User: Here are the two sequences.

Target, an archaeal Nudix hydrolase domain-containing protein: MTTQQIGVKAIIQQDNKILLMKRSSKYEHLEDAWDVPGGRINFGEEPLEGLKREIQEETGLELNQVNKILDTSTVFKDNTKHIVRITYFCSVKQGTAKISNEHTNLTWIPITQLNQLNFKDFLLKKTIKNIIQISNYK

Starting binder, a 75-residue minibinder: HSEEEIEEVLKKIEEEFEKIKKEIDDFNLLYNISMRAALQIFQKELGEPTDEDYDILQEFVSKLVEKYEEEKENQ

Structure prediction before any mutation:
Amino acid sequence: MTTQQIGVKAIIQQDNKILLMKRSSKYEHLEDAWDVPGGRINFGEEPLEGLKREIQEETGLELNQVNKILDTSTVFKDNTKHIVRITYFCSVKQGTAKISNEHTNLTWIPITQLNQLNFKDFLLKKTIKNIIQISNYK
Amino acid sequence: HSEEEIEEVLKKIEEEFEKIKKEIDDFNLLYNISMRAALQIFQKELGEPTDEDYDILQEFVSKLVEKYEEEKENQ
Repeated sequence: MTTQQIGVKAIIQQDNKILLMKRSSKYEHLEDAWDVPGGRINFGEEPLEGLKREIQEETGLELNQVNKILDTSTVFKDNTKHIVRITYFCSVKQGTAKISNEHTNLTWIPITQLNQLNFKDFLLKKTIKNIIQISNYK
Repeated sequence: HSEEEIEEVLKKIEEEFEKIKKEIDDFNLLYNISMRAALQIFQKELGEPTDEDYDILQEFVSKLVEKYEEEKENQ
């Protein structure tokens, strides 16, 4: 039985930095990889409500506003699960990011340093490359 | 699953990637189709992937596409 779901990711910018999540790998041969806050939305949940919830759950921060959709893509979670991923460029209200999972580090990384990082998947890497290019053409 | 079992599946995935990349010009599409193929191969050989198995596949396929993209840019 095949399913289609919506996943949302948040590119959160503050003071020319992006909030990144680093998950430590449990497998000896996997590199640590950077990701951004996000997750699947619930049935009946608006994408922006899911975005707000995932940001709060993973970082303790509160979504302020969405500036734009950076991209959309398809991701497969398994052979039968098709996820449409929407990546938002957004801001948060004042607050301190708090780790909600002992296996995750939250770090504000300057945009100028993003190209040096190993990102979770190819699609996220392409999104980050686009952000770097946008910041270079002011 | 043992490291040896996973390594054998990754080898099969790479072989399939080598075939898929010849048919697809768009790198995002190549990634998506290759991930679907990787998940199919993994499920057939080792059963339903755990979250950690998924992370392994995601990293492996991402690096295959990144390497191929870099090769194309240097031609």

Where does the binder sit?

Model: Mainly its second and third helices meet the target. They cover the target's Y27 to E31 stretch, a strand and loop from T74 to N79, and a patch from K120 to K126, where F122 and L123 offer a hydrophobic surface beside several lysines. All structures and changes in binding here are computed predictions, not measurements.

User: What does L39W+S62T do to the binder?

Model: It scores below the starting sequence. Tryptophan at 39 leaves the target's F76, which leucine touched, and lies against D78 and N79. Threonine at 62 keeps the hydrogen bond to the target's F122 backbone but loses D121, and binder Q58 loses its hydrogen bonds to K120 and D121. Either larger side chain may fit poorly.

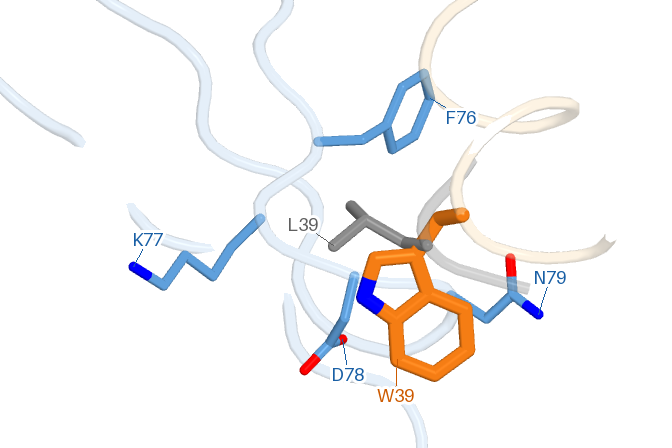
L39W beside target residues F76 to N79, with the old side chain gray, the new one orange and the target blue. These views use one predicted model apiece and draw its polar contacts as dashes; only those that persist from model to model count as bonds in the text.

User: And Y31F+E66K?

Model: Predicted affinity decreases sharply, and the binder has no reliable placement, so new contacts cannot be read. Previously, Y31 lay against the target's D121, F122 and L123, and E66 formed a salt bridge with its K125. Lysine could turn that attraction into repulsion, though the missing tyrosine hydroxyl may also matter.

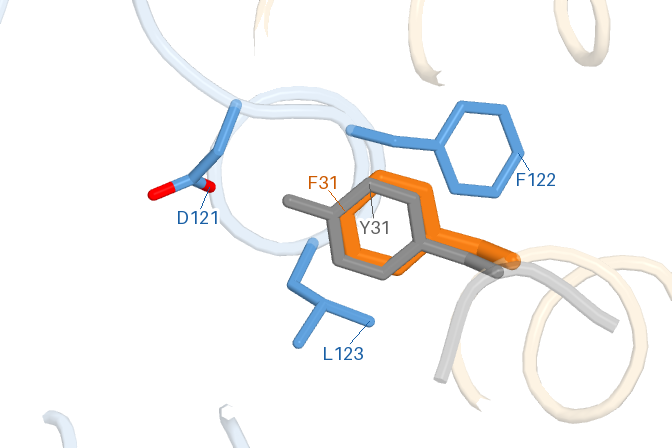
Y31F with target residues D121, F122 and L123.

User: How does M35E+E59D fare?

Model: It scores far below the start, again with an uncertain binding position. M35 had no lasting target contact, while E59 touched the target's L30 and hydrogen-bonded to its E31 backbone. Aspartate keeps the negative charge with less reach, and glutamate at 35 might disturb the binder's own packing, but both explanations are guesses.

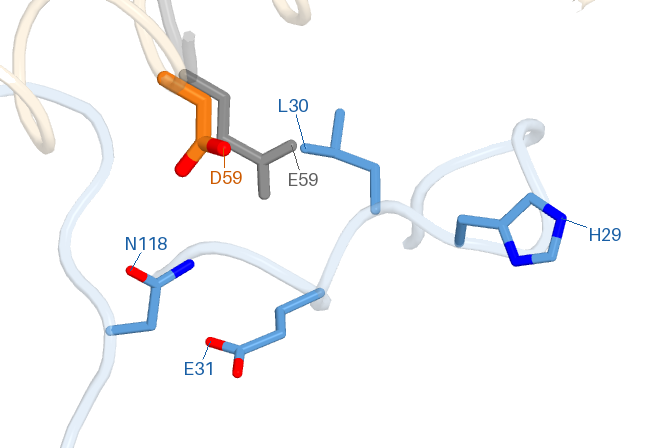
E59D with target residues H29, L30, E31 and N118.

User: What about Q40E+E59F?

Model: Predicted affinity increases, and this becomes the parent sequence, the base for later rounds. Phenylalanine at 59 removes a negative charge near the target's E31 and spreads across H29, L30, A33 and N118. Binder K63 trades its salt bridge with E31 for a hydrogen bond to N118. Position 40 still touches the target's N79 but loses its hydrogen bond, so the ring is the likelier source of the gain.

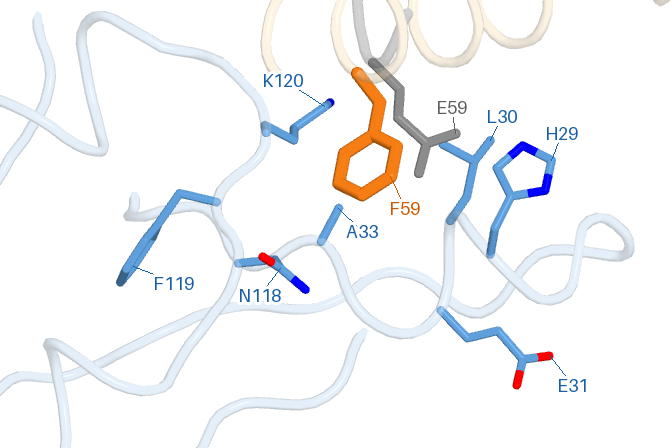
E59F among target residues including H29, L30, E31, A33 and N118.

User: What comes of L39I+E66D?

Model: The pair is predicted to be harmful, so the parent stays. Isoleucine keeps the target's F76 and D78 but loses K77. Aspartate at 66 gives up the target's F122 for a salt bridge with K125, and binder K63 loses its bond to N118. The new charge pair apparently does not offset the losses.

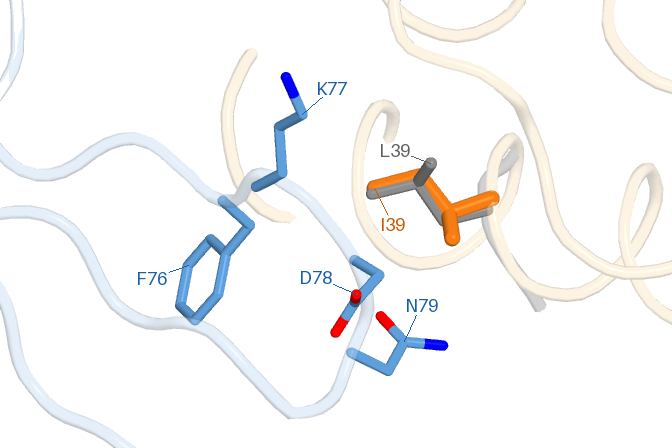
L39I with target residues F76 to N79.

User: And F27L+E66K?

Model: This scores far below the parent sequence, and no dependable complex emerges. Binder F27 and E66 both rested against the target's F122. E66K has now appeared in both this failed placement and an earlier one, which casts suspicion on a positive charge near the target's K125 without isolating it.

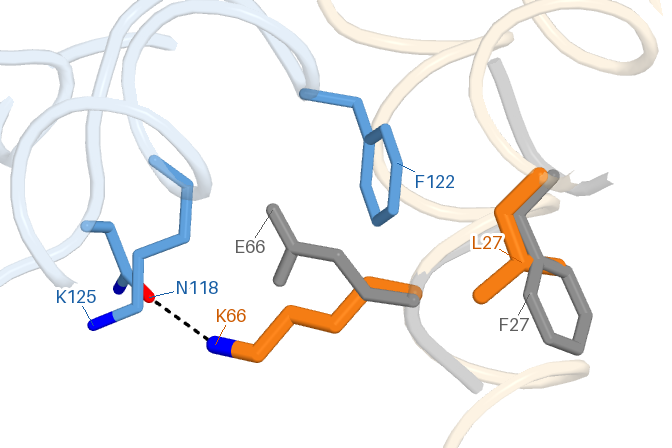
E66K and F27L with target residues N118, F122 and K125.

User: What does E3M+N28I do?

Model: It is predicted to be helpful, and both mutations join the parent sequence. E3 had no stable contact, whereas methionine reaches the target's Y27 and H29. N28 touched only the target's L123, and isoleucine adds F122. Each puts a nonpolar side chain against a ring, so either could contribute.

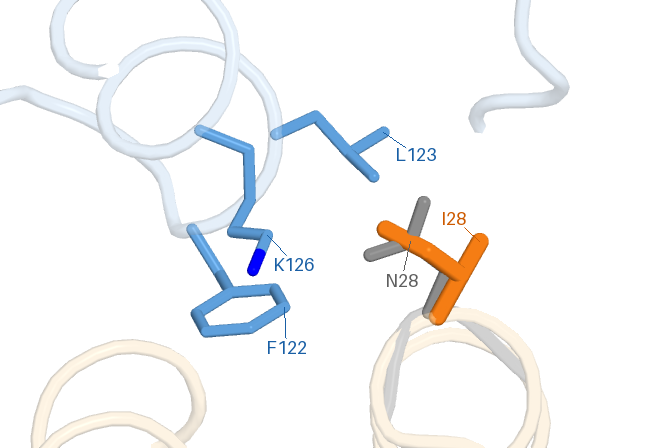
N28I with target residues F122, L123 and K126.

User: How about F59S+E69K?

Model: Predicted affinity decreases steeply. Serine only grazes the target, where phenylalanine covered L30, A33 and N118. Lysine at 69 still touches the target's F122, but the salt bridges with K126 and K129 give way to a like charge near K129. Lost packing and repulsion probably both count.

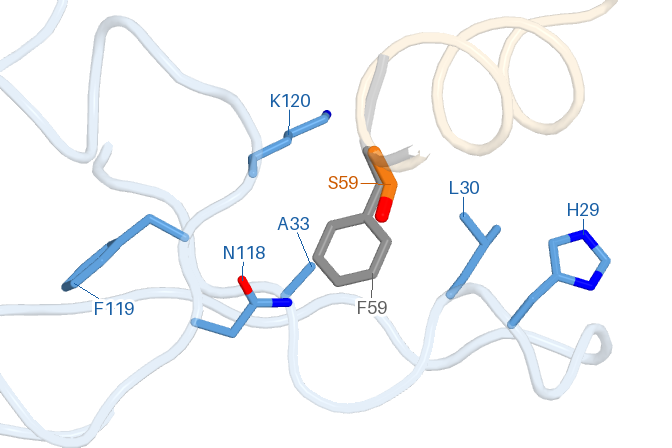
F59S among target residues including L30, A33 and N118.

User: And D53A+I56V?

Model: It scores above the parent sequence and replaces it. Position 53 only brushes the target's Y27, before and after. Valine at 56 keeps Y27 and L30 and adds H29. The binder's H1 backbone also gains a hydrogen bond to Y27, and its E7 gains one to H29. Smaller side chains may let the first helix settle closer.

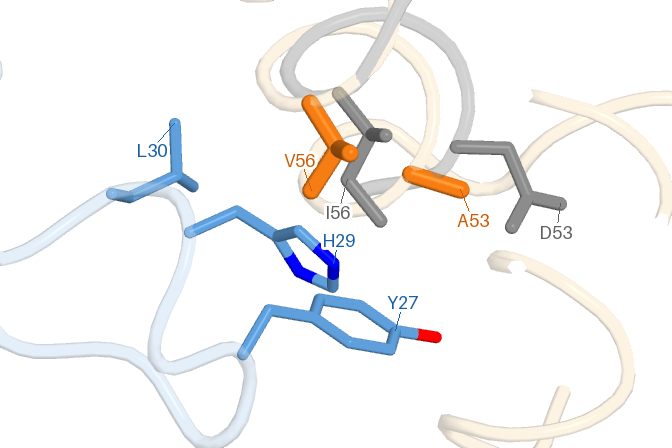
I56V and D53A with target residues Y27, H29 and L30.

User: What happens with E52W+E69D?

Model: These are predicted to be very harmful. E52 hydrogen-bonded to the target's S25 and the K26 backbone, while tryptophan finds no lasting contact. Aspartate at 69 keeps the salt bridge with the target's K126 but loses K129 and F122, perhaps for lack of reach. The binder's H1, M3 and I6 also lose contacts.

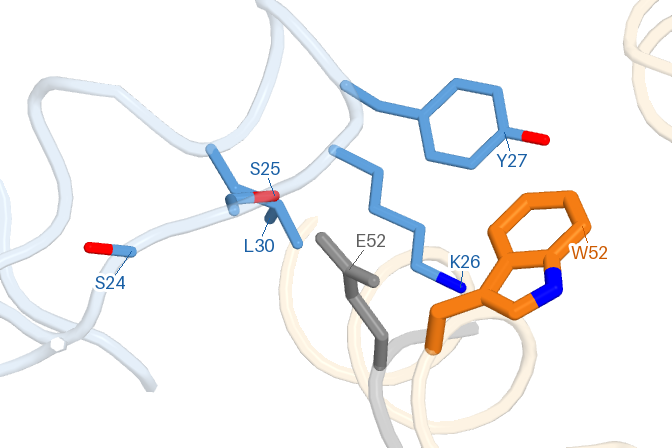
E52W with target residues S24 to Y27 and L30.

User: What about L39K+E40Q?

Model: Predicted affinity decreases. Lysine keeps the target's F76 but loses D78, with no salt bridge despite the opposite charges. Restoring glutamine at 40 does not restore its bond to the target's N79, and binder R36 loses its hold on F76 and N79. A lysine so near R36 may unsettle it.

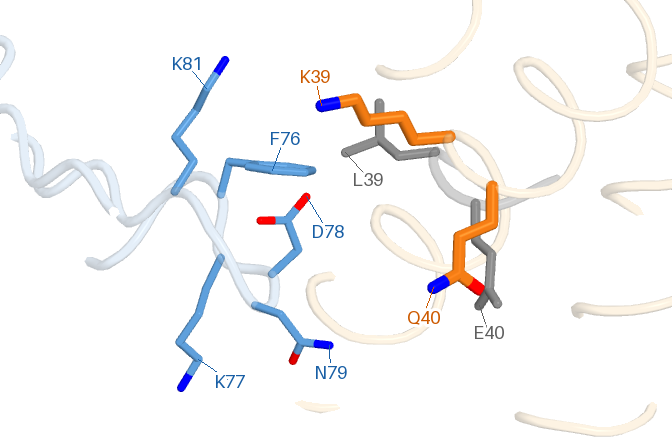
L39K and E40Q with target residues F76 to N79 and K81.

User: And H1I+S62D?

Model: The result scores well below the parent. Position 1 loses its backbone hydrogen bond to the target's Y27, and binder M3 and I6 lose contact too. Aspartate at 62 keeps serine's contacts with the target's D121 and F122. An acid beside D121 could be costly, but the contacts at 62 do not explain the drop.

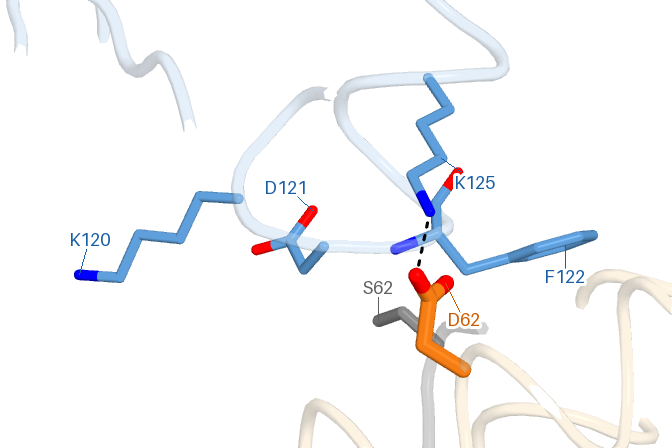
S62D with target residues K120, D121, F122 and K125.

User: How does E40K+E52V do?

Model: Predicted affinity decreases greatly. Lysine at 40 meets the target's N79 more fully than glutamate did. Valine at 52 keeps the target's Y27 but cannot make the side-chain hydrogen bonds of glutamate, and the links to S25 and K26 disappear. As with tryptophan there, contacts at the binder's N-terminus go too, suggesting that E52 helps anchor this region.

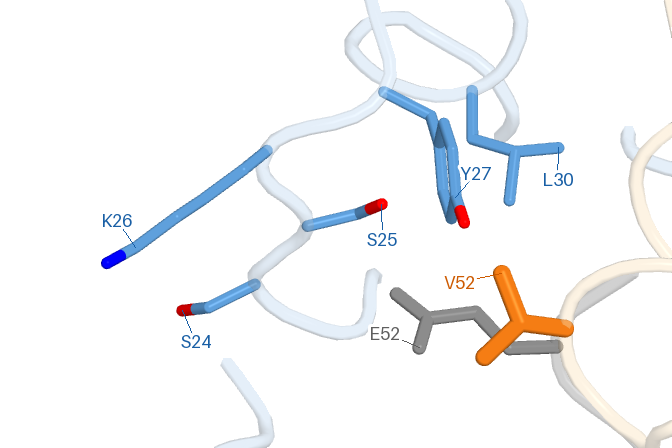
E52V with target residues S24 to Y27 and L30.

User: What of R36H+A53Y?

Model: This combination is predicted to be strongly harmful. Histidine keeps the target's F76 but loses arginine's hydrogen bonds to N79. Tyrosine at 53 makes fuller contact with the target's Y27, yet binder H1 and I6 lose that residue and M3 loses H29. The added bulk may crowd out the first helix.

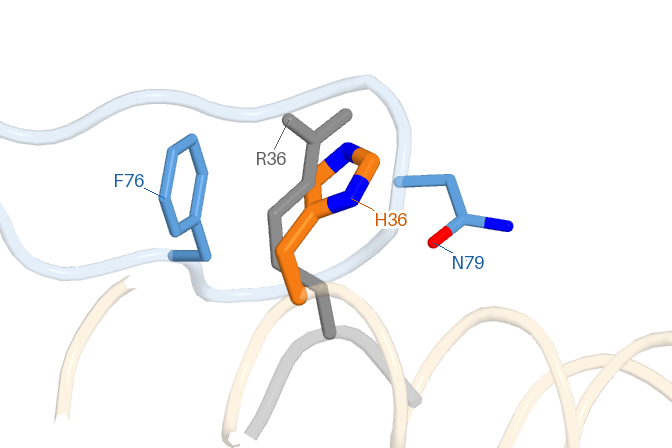
R36H with target residues F76 and N79.

User: And F59S+E69N?

Model: It scores far below the parent sequence. Serine again gives up the ring's broad contact, which in this parent includes the target's F119 and K120. Asparagine at 69 loses both salt bridges and only skims the target's F122. The drop is large even without a positive charge at 69.

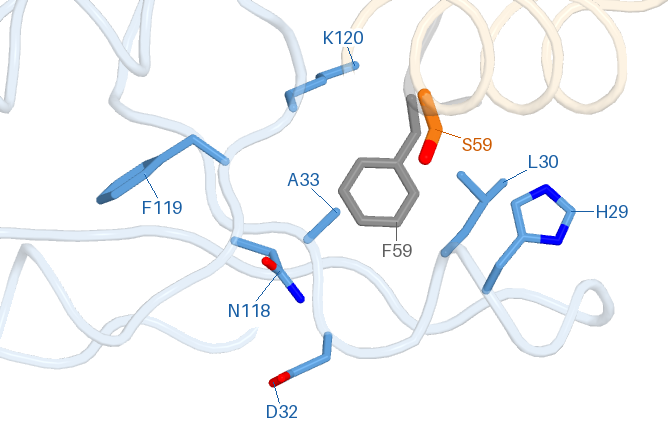
F59S among target residues including H29, L30, A33, N118, F119 and K120.

User: What does Y54N+F59S do?

Model: Predicted affinity decreases markedly. Asparagine at 54 shifts the hydrogen bond from the target's F76 backbone to that of K77. Serine at 59 bonds to the target's H29 backbone but loses the ring's packing, and binder R36 lets go of N79. F59S accompanies a large loss with every partner so far, which points to the ring's importance.

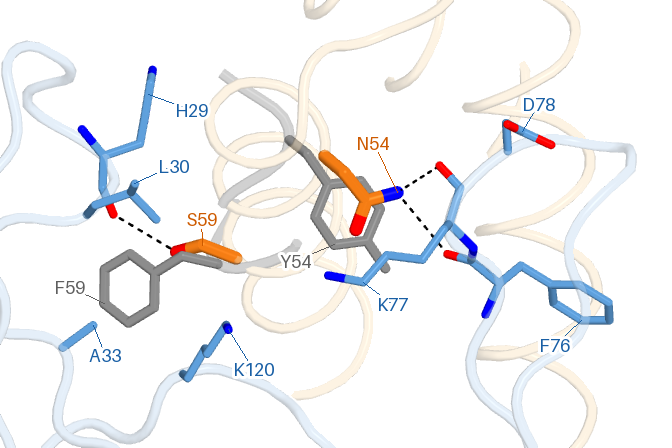
F59S and Y54N with target residues including H29, L30, F76 and K77.

User: How about F27L+R36A?

Model: They are predicted to be harmful. Leucine at 27 still touches the target's F122, while alanine at 36 loses the hydrogen bonds to N79 and hardly reaches F76, making it the likelier cause. Since the binder stays placed with F27L here, E66K looks more responsible for the earlier lost placement, although the parent differs.

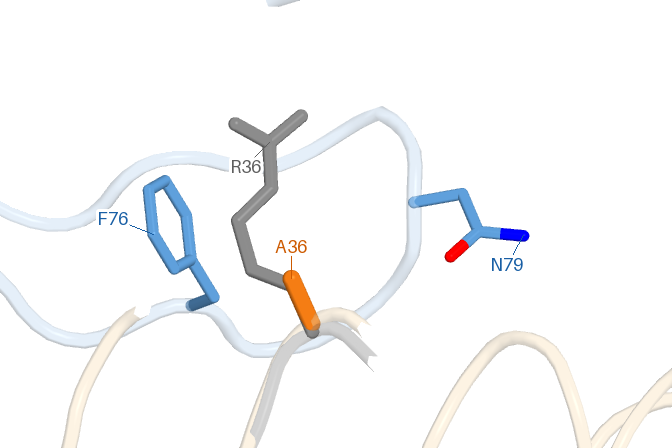
R36A with target residues F76 and N79.

User: And L39F+E69L?

Model: This scores below the parent. Like tryptophan, phenylalanine at 39 keeps the target's D78 but loses F76, and binder R36 loses a hydrogen bond to N79. Leucine at 69 retains the target's F122 but cannot form the salt bridges with K126 and K129, so nonpolar contact alone may not suffice there.

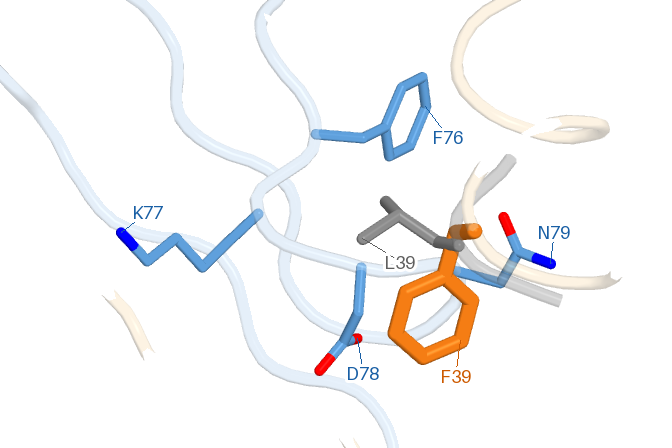
L39F with target residues F76 to N79.

User: Which design comes out best overall?

Model: The one carrying E3M+N28I+Q40E+D53A+I56V+E59F. It scores far above the start, and its interface is predicted with confidence.

Final binder: HSMEEIEEVLKKIEEEFEKIKKEIDDFILLYNISMRAALEIFQKELGEPTDEAYDVLQFFVSKLVEKYEEEKENQ

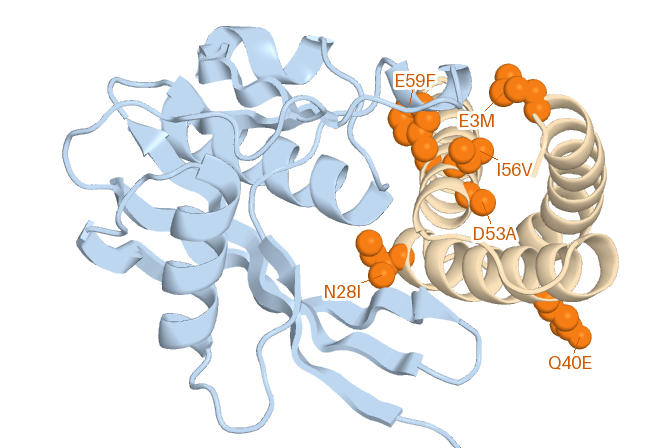
The final complex, with the target pale blue, the binder pale orange and side chains that differ from the start as orange spheres.

User: What does this target want from a binder?

Model: The predictions favor nonpolar contact in two areas, supported by polar side chains, though mutations come in pairs and individual credit is inferred. Around the target's Y27, H29 and L30, they favor an aromatic ring at binder position 59, methionine at 3, and compact residues at 53 and 56. Around the target's F122 and L123, they favor binder F27, I28 and Y31, with a small serine at 62 bonding to the F122 backbone.

Among polar contacts, the predictions favor binder E52 for the target's S25 and K26, R36 for N79, and Y54 for the F76 backbone. Glutamate suits binder positions 66 and 69, near the target's K125, K126 and K129. At binder position 39, leucine beside the target's F76 fares better than every design that replaces it.

The changes to avoid are lysine facing that lysine-rich patch, serine at 59, bulk at 39 or 53, an acid at 62, and replacements that remove the hydrogen bonds of R36 or E52.